# Shaping a nanobody against a Bacteroidota N-acetyltransferase

The target was an N-acetyltransferase from Bacteroidota, or possibly one domain of that protein. Its binding site spanned strands, neighbouring loops and one face of a helix.

Target sequence: MDNERIIVQLELSEQRGMFFIEKEGEKIAFMTFRYSDNFHIIVDHTRVNDTYRNKGYAKLLLEHMVNYAKKNQFIIIPVCSFVSYELSHNPDYKNLAKE

Starting nanobody sequence: QVQLVESGGGLVQAGGSLRLSCAASGSFRNILLAGWYRQAPGKQREVVATSLIGGPPTYADSVKGRFTISRDNDKNTVDLQMNNLKPEDTADYYCRANIRLSPSDLDLYWGQGTQVTVSS

The two are predicted to dock like this:
Amino acid sequence: MDNERIIVQLELSEQRGMFFIEKEGEKIAFMTFRYSDNFHIIVDHTRVNDTYRNKGYAKLLLEHMVNYAKKNQFIIIPVCSFVSYELSHNPDYKNLAKE
Amino acid sequence: QVQLVESGGGLVQAGGSLRLSCAASGSFRNILLAGWYRQAPGKQREVVATSLIGGPPTYADSVKGRFTISRDNDKNTVDLQMNNLKPEDTADYYCRANIRLSPSDLDLYWGQGTQVTVSS
């Protein structure tokens, strides 16, 4: 009956950012990045707490990251293995990544 | 609401200098990342120089040592000093900036461009 809405939030600091999902004050999933020169962003870490795995949260975070990069015309440097795999295997993302 | 306006283009003889200026106006927090691009007739637009807040500038190999990007965060300007100009530098020059509108909102802006012509 209760359809819990999943909200991806963005937290920015001087040269870094984190997309995250929060539940009861705890960041249960997050994806971190930092800005780099030449209009690139480095996506370096993805984490989903074990009890929340297999709910599509990592892919949801990536979707928000990709939309952010498209909006701002950034090229993604995928250091994180999850992001590297997803960007290399989805043709919709092929113009967004640099290896 | 936010606008980028370039100025300083024109005609100059080879070996000369020009200073391009890009002024950001409107309501925003700061300029996170800015750059100058150029496009010569029949060619693709290319990055010339970039400036990340708090970081060192970067340059295209073809302009290293001749061009200098600088920013003034109080005036919200991003300038490109172009020295020892060559005919190959002839192009439309465009300012680009990713501008922080709020703590969690970043957006991309382009200027309309300014023409630089370097005669031999």

All structures and binding effects described here were inferred by computation, and none was observed in an experiment. Residues are numbered sequentially along each chain, not by an antibody scheme.

In the starting model, the nanobody's first two binding loops, CDR1 and CDR2, lay against the target segment from Tyr35 to Phe39. CDR3 met the target helix at Tyr68, Lys71 and Asn72, and the following loop at Gln73 and Phe74. Each variant was built on the best design so far, called the current lead, and compared with it.

## The helix end and the target's Phe39 loop

The variant R96Y+N98L+L106Q was predicted to bind far worse than the starting design and was discarded. In the original CDR3, Arg96 rested on target Phe39 and hydrogen-bonded to the backbone of Asn72 and Gln73. Binder Asn98 bonded to target Asn72, while binder Leu106 nestled among target Tyr35, Tyr68, Asn72 and Phe74. The variant could not be placed reliably on the target. Lost hydrogen bonds and lost hydrophobic packing were both plausible causes.

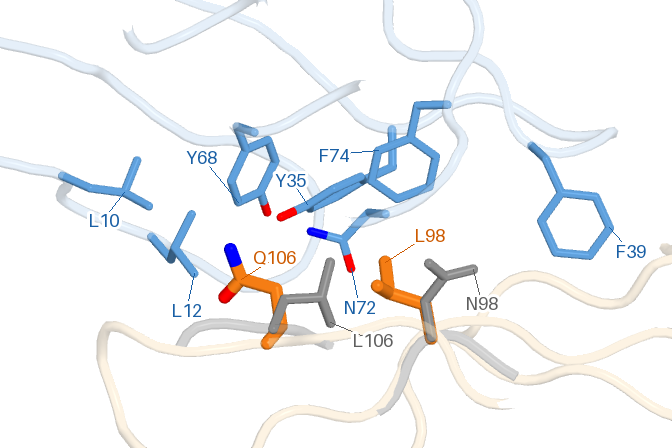
L106Q and N98L are laid onto the earlier design's pose, with old side chains in gray, new ones in orange and target residues, including Tyr35, Asn72 and Phe74, in blue. Each close-up shows one of several predicted models, with close polar atoms joined by dashes; a bond that most other predictions lack is treated as absent in the text.

L33I was predicted to bind better and became the current lead. Leucine at this CDR1 position had touched target Phe39, and isoleucine kept that contact while also reaching Asp37. The two side chains are the same size, but isoleucine branches closer to the backbone, so the gain probably came from shape.

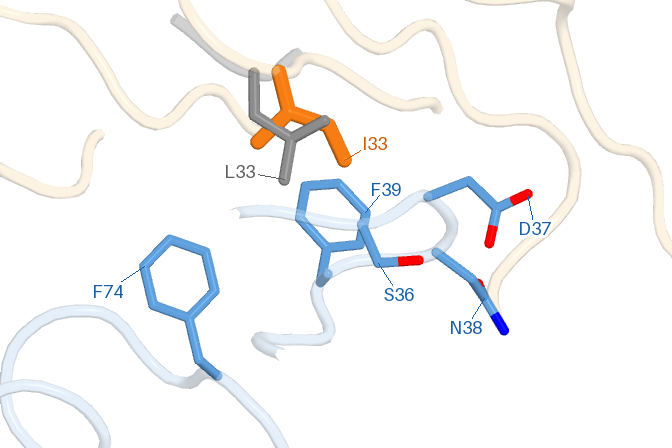
L33I is shown with target Asp37, Phe39 and Phe74.

P103S left predicted binding about the same and was not kept. Whether proline or serine, this CDR3 residue only grazed target Leu12. A hydrogen bond appeared between binder Thr50 and the backbone of target Asn38, without evident benefit.

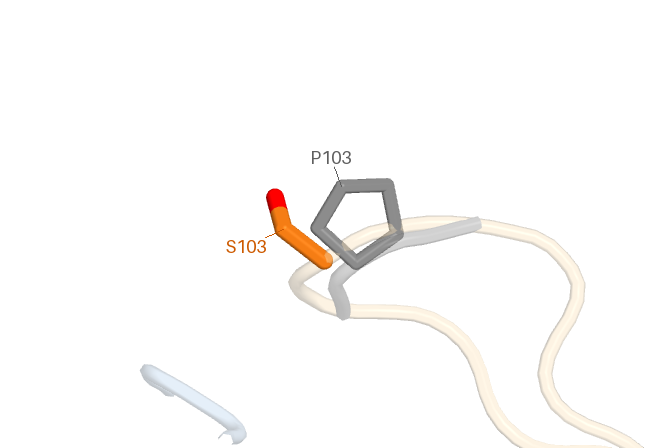
P103S is shown with no target residue near enough to draw.

With I33G, the nanobody was predicted to bind far worse, so Ile33 stayed. Glycine removed the side chain that had lain against target Asp37 and Phe39, and no dependable model of the complex emerged. The position appeared to need hydrophobic bulk, although glycine may also have loosened CDR1.

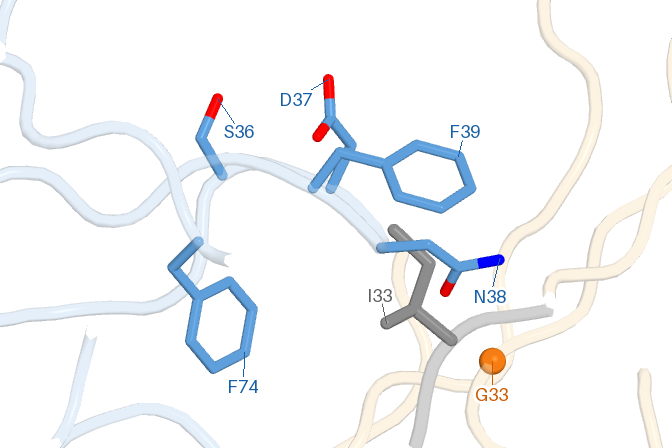
I33G is shown with target Asp37, Asn38 and Phe39.

## Around the target's Leu12, Glu14 and Asp37

P103T made no appreciable difference to predicted binding, and the current lead stood. Threonine, like proline and serine, merely brushed target Leu12, which suggested that the side chain here contributed little.

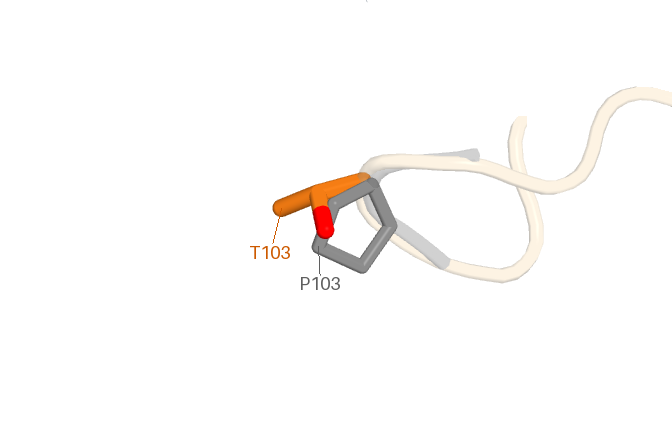
P103T appears without target residues, as none is close enough to draw.

R100M+D107N was predicted to bind better, and both CDR3 mutations were carried forward. Arg100 had hydrogen-bonded to the backbone of target Glu14, whereas methionine leaned on Ser13. At binder position 107, a salt bridge to target Lys71 became a hydrogen bond. Binder Asn30 and Leu32 gained contacts with target Glu14, and Ile33 reached target Phe74, while Ile53 lost its backbone hydrogen bond to target Gln15. Removing arginine may have let CDR1 settle against Glu14, but neither mutation was tested alone.

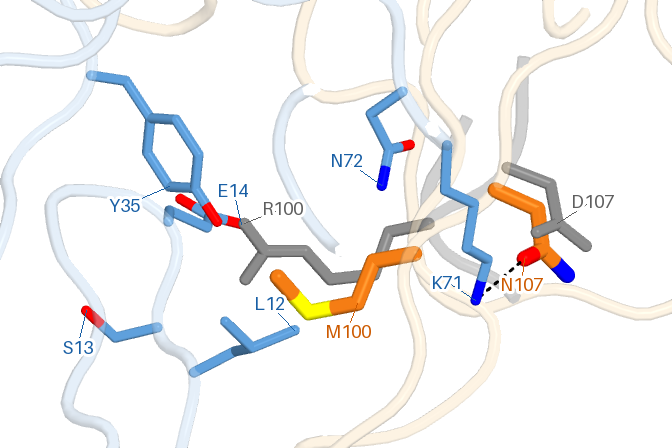
R100M and D107N are shown with target Ser13, Glu14 and Lys71.

T58N was predicted to bind about as well as the current lead and was not adopted. Both small polar side chains sat against target Asp37, so this CDR2 contact survived the exchange.

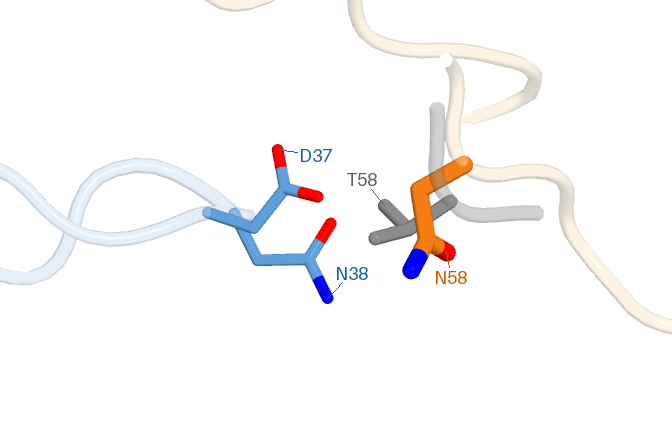
T58N is shown beside target Asp37 and Asn38.

## CDR3 against the target's Asn72 and Phe74

S104P+L106G was predicted to bind far worse and was dropped. Pro104 met target Leu10 more closely than serine had, but Gly106 only skimmed the surface where leucine had engaged Tyr35, Tyr68, Asn72 and Phe74. Hydrogen bonds from binder residues 106 and 98 to target Asn72 were lost, as were Thr50's contact with target Phe39 and a backbone bond that Pro103 made with target Leu12 in the current lead. Uncovering the aromatic patch was a likely cause, though the new proline could also have distorted the loop.

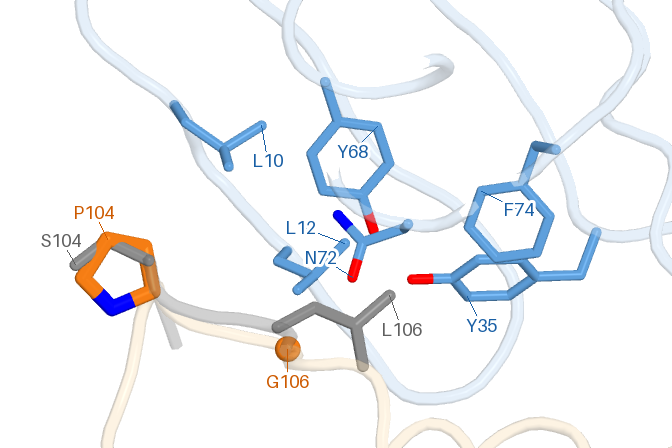
L106G and S104P are shown with target Leu10, Tyr35, Tyr68 and Phe74.

The single mutation N98S was predicted to bind far worse, and Asn98 was retained. Its amide had hydrogen-bonded to both the backbone and the side chain of target Asn72, and the residue also lay against Phe74. With serine, the binding position became uncertain. Serine is polar too, but it is shorter, and its hydroxyl probably could not span the same two partners.

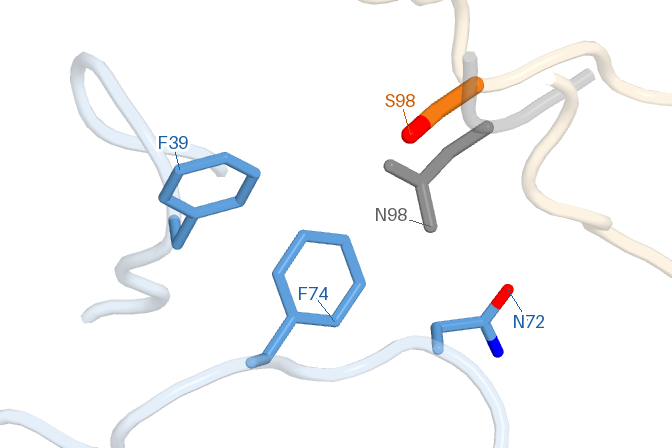
N98S is shown with target Phe39, Asn72 and Phe74.

## Positions across the three binding loops

For N30L+T58N+P103S, predicted binding was essentially unchanged, and the current lead remained. Binder Leu30 still touched target Glu14 but could not hydrogen-bond to it as asparagine had, while Asn58 gained a bond to target Asp37. Ser103 preserved the backbone bond to target Leu12, and binder Leu106 slipped off target Tyr35. These small gains and losses may have cancelled.

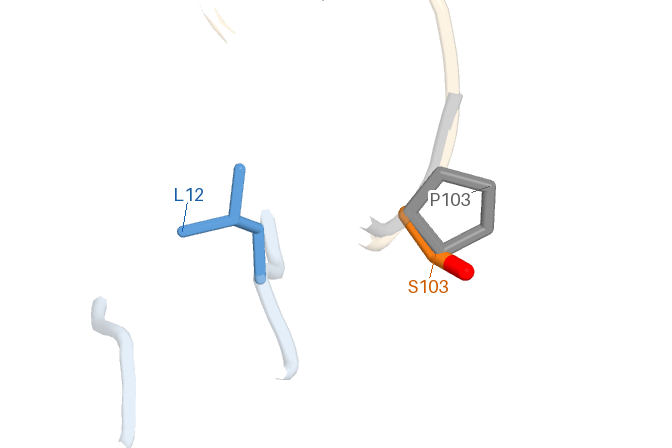
P103S is shown beside target Leu12.

P56S had no clear effect on predicted binding and was left out. Neither proline nor serine at this CDR2 position kept up any contact with the target.

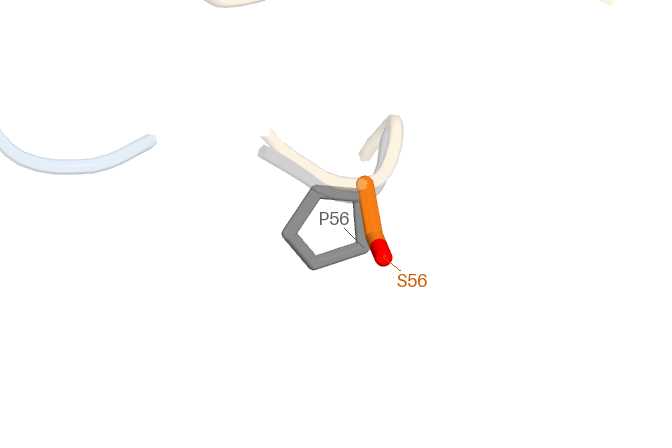
P56S is shown with no target residue within drawing distance.

L52I+N98Y+S104P was predicted to bind far worse and was set aside. In the current lead, Leu52 covered target Tyr35 and Ser36, and Ser104 lay at the fringe near target Leu10 and Leu12. The variant yielded no trustworthy complex. Given the result with N98S, replacing the amide that bonded to target Asn72 with a large ring was the chief suspect, although the other mutations could have contributed.

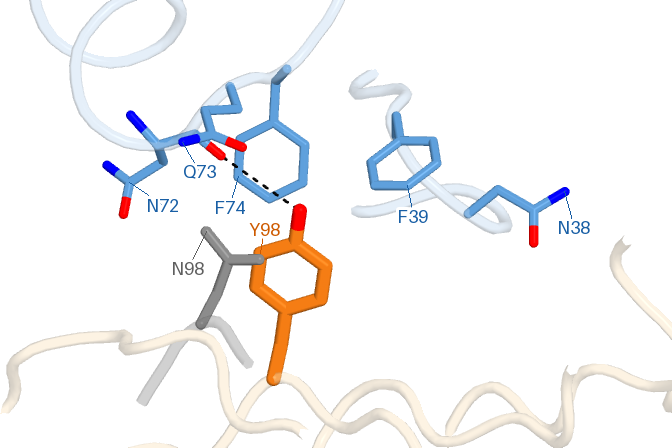
N98Y is shown with target Phe39, Asn72, Gln73 and Phe74.

N30A+N98M+L106W was also predicted to bind far worse, leaving the current lead in place. Alanine and methionine could not reproduce the side-chain hydrogen bonds to target Glu14 and Asn72, and tryptophan may have crowded the aromatic patch that leucine fitted. These explanations rested on the old contacts, since the variant had no well-defined placement.

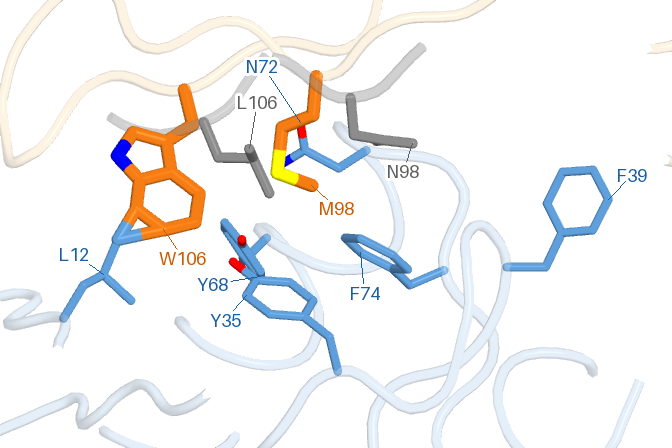
L106W and N98M are shown with target Tyr35, Tyr68, Asn72 and Phe74.

## The helix face and the target's Tyr35 to Phe39 segment

G55Q+P103S+L108P was predicted to bind better and became the current lead, with all three mutations kept. Binder position 55 had no lasting target contact before or after, and Ser103 maintained the backbone bond to target Leu12. Leu108 had lain against target Asn72 and Gln73, whereas proline lay against Lys71 and Asn72. New hydrogen bonds joined the backbone of binder Asn107 to target Asn72, and framework Trp110 to target Gln73. Binder Ile33 and Met100 gave up their respective contacts with target Phe74 and Ser13.

Proline restricts the backbone and may have held CDR3 in a shape suited to the helix. That reading fitted the earlier neutral result for P103S, but no variant isolated L108P.

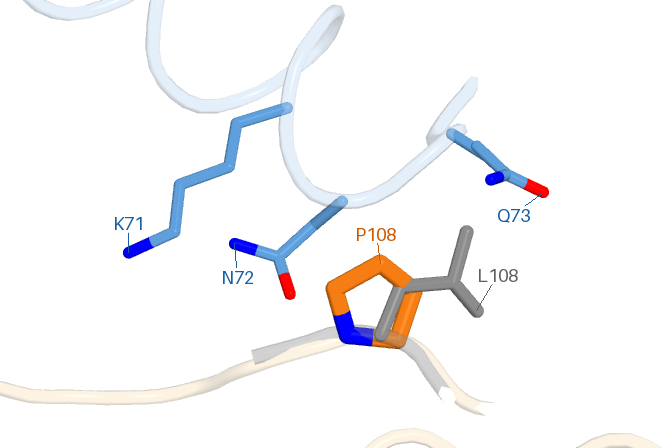
L108P is shown with target Lys71, Asn72 and Gln73.

L32Y+R96H+L106R was predicted to bind far worse and went no further. Binder Leu32 had fitted against target Glu14 and Tyr35, where tyrosine would need more room. Histidine probably lacked arginine's reach to the backbone of target Asn72 and Gln73, and Arg106 put a charge where leucine had met aromatic rings. No reliable complex was obtained, so these possibilities could not be separated.

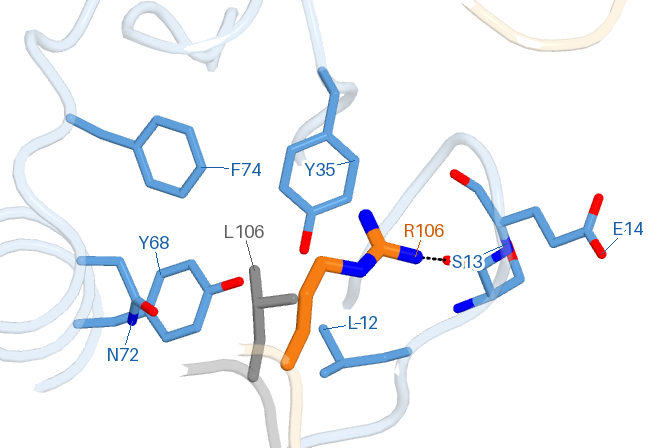
L106R is shown with target Leu12, Tyr35, Tyr68 and Phe74.

With A34Y+T50Q+T58K, the design was predicted to bind far worse, and none of the mutations was kept. Binder Tyr34, like alanine, scarcely reached target Phe39. Gln50 hydrogen-bonded to the backbone of target Asn38 but lost threonine's contact with Phe39, and Lys58 added a salt bridge to target Asp37. Binder Ile33 and Met100 also gained packing. These mostly favorable-looking contacts did not explain the result.

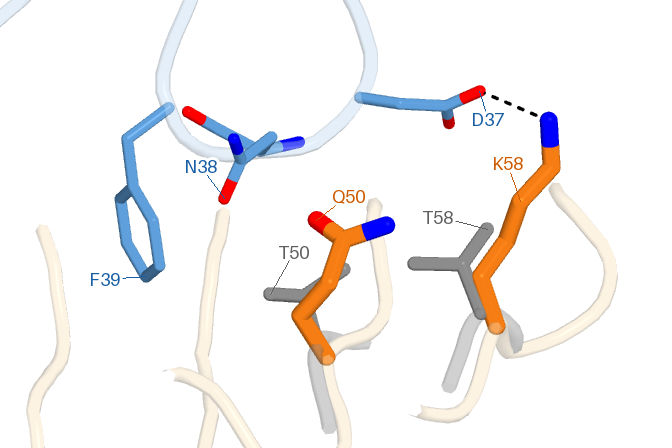
T50Q and T58K are shown with target Asp37, Asn38 and Phe39.

## CDR3 between the target's Leu12 and Lys71

D105G was predicted to bind about the same and was not taken up. Glycine abolished the salt bridge from binder Asp105 to target Lys71. Elsewhere, the nanobody lost contacts with target Glu14 and Leu12 and gained others with Asn38 and Gln15. Either the salt bridge was worth little or the rearrangement compensated for it.

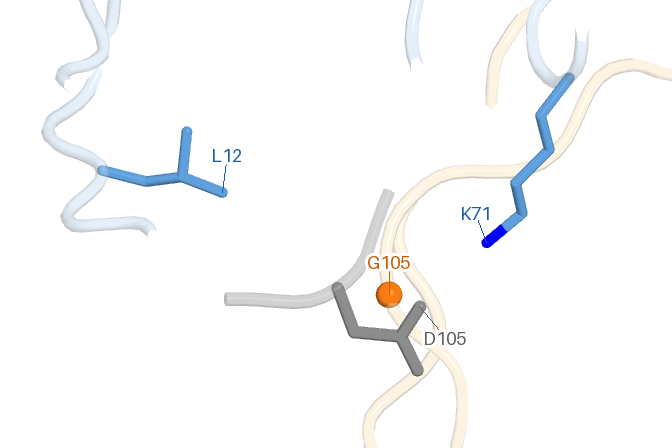
D105G is shown with target Leu12 and Lys71.

M100I+S103P was predicted to bind worse, so Met100 and Ser103 stayed. Methionine had rested on target Leu12, while the shorter, branched isoleucine found no stable partner. The backbone bond from binder position 103 to Leu12 disappeared, as did the contacts of Asn30 and Leu32 with target Glu14. Because proline and serine had been interchangeable earlier, M100I was the likelier cause, though it was not tested separately.

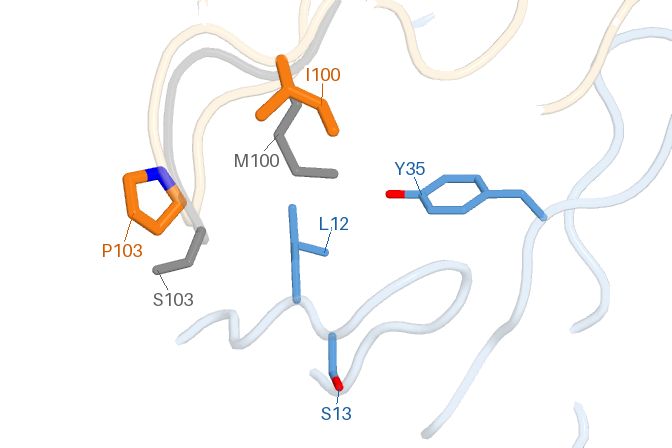
S103P and M100I are shown with target Leu12, Ser13 and Tyr35.

L106V left predicted binding much as it was, and the current lead kept leucine. Valine withdrew from target Tyr35 and Phe74 and settled against Leu12, but preserved the backbone hydrogen bonds to target Lys71 and Asn72. Binder Met100 also regained target Ser13. A smaller aliphatic side chain thus seemed sufficient while those backbone bonds held.

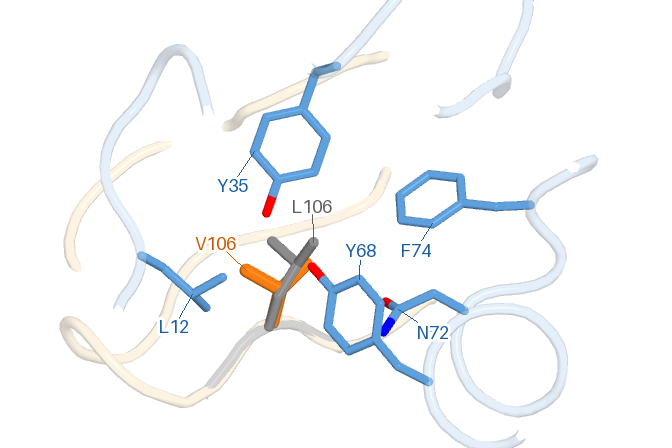
L106V is shown with target Leu12, Tyr35, Asn72 and Phe74.

## The whole interface

The best design overall was the lead produced by G55Q+P103S+L108P. It differed from the start by L33I+G55Q+R100M+P103S+D107N+L108P and was predicted to bind far better, with a confidently modelled interface.

Final nanobody sequence: QVQLVESGGGLVQAGGSLRLSCAASGSFRNILIAGWYRQAPGKQREVVATSLIGQPPTYADSVKGRFTISRDNDKNTVDLQMNNLKPEDTADYYCRANIMLSSSDLNPYWGQGTQVTVSS

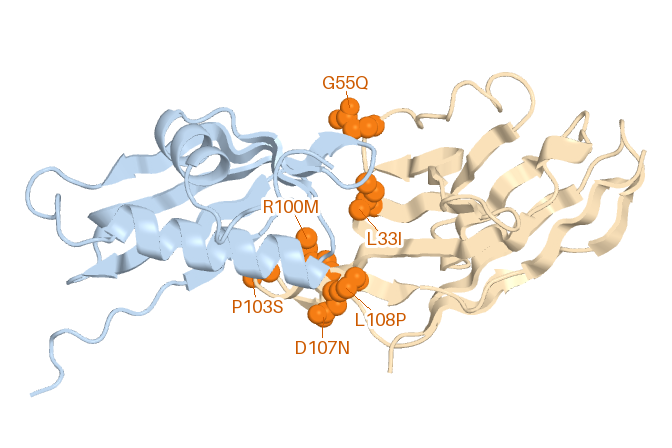
The final complex is shown with the target in pale blue, the binder in pale orange and the side chains that differ from the start as orange spheres.

The predictions favored a binder that hydrogen-bonded closely to the end of the target helix, from Lys71 to Gln73. Asparagine at binder position 98 was the clearest requirement there, since even serine could not stand in for it. It was accompanied by Arg96, Asn107, Trp110 and the backbone of residue 106, with Pro108 lying against the helix. Arg96 looked worth keeping, although it was only ever replaced alongside other mutations.

Around these bonds, the models favored nonpolar side chains of moderate size: isoleucine at binder position 33 against target Phe39, leucine or valine at 106, and probably methionine at 100 near target Leu12. Binder positions 56, 58, 103 and 105 tolerated the single substitutions tried. The predictions argued against glycine at 33, loss of the amide at 98, combinations placing glycine, a polar residue or a large ring at 106, and enlargement of positions 34, 50 and 58 together, even when that added a hydrogen bond and a salt bridge.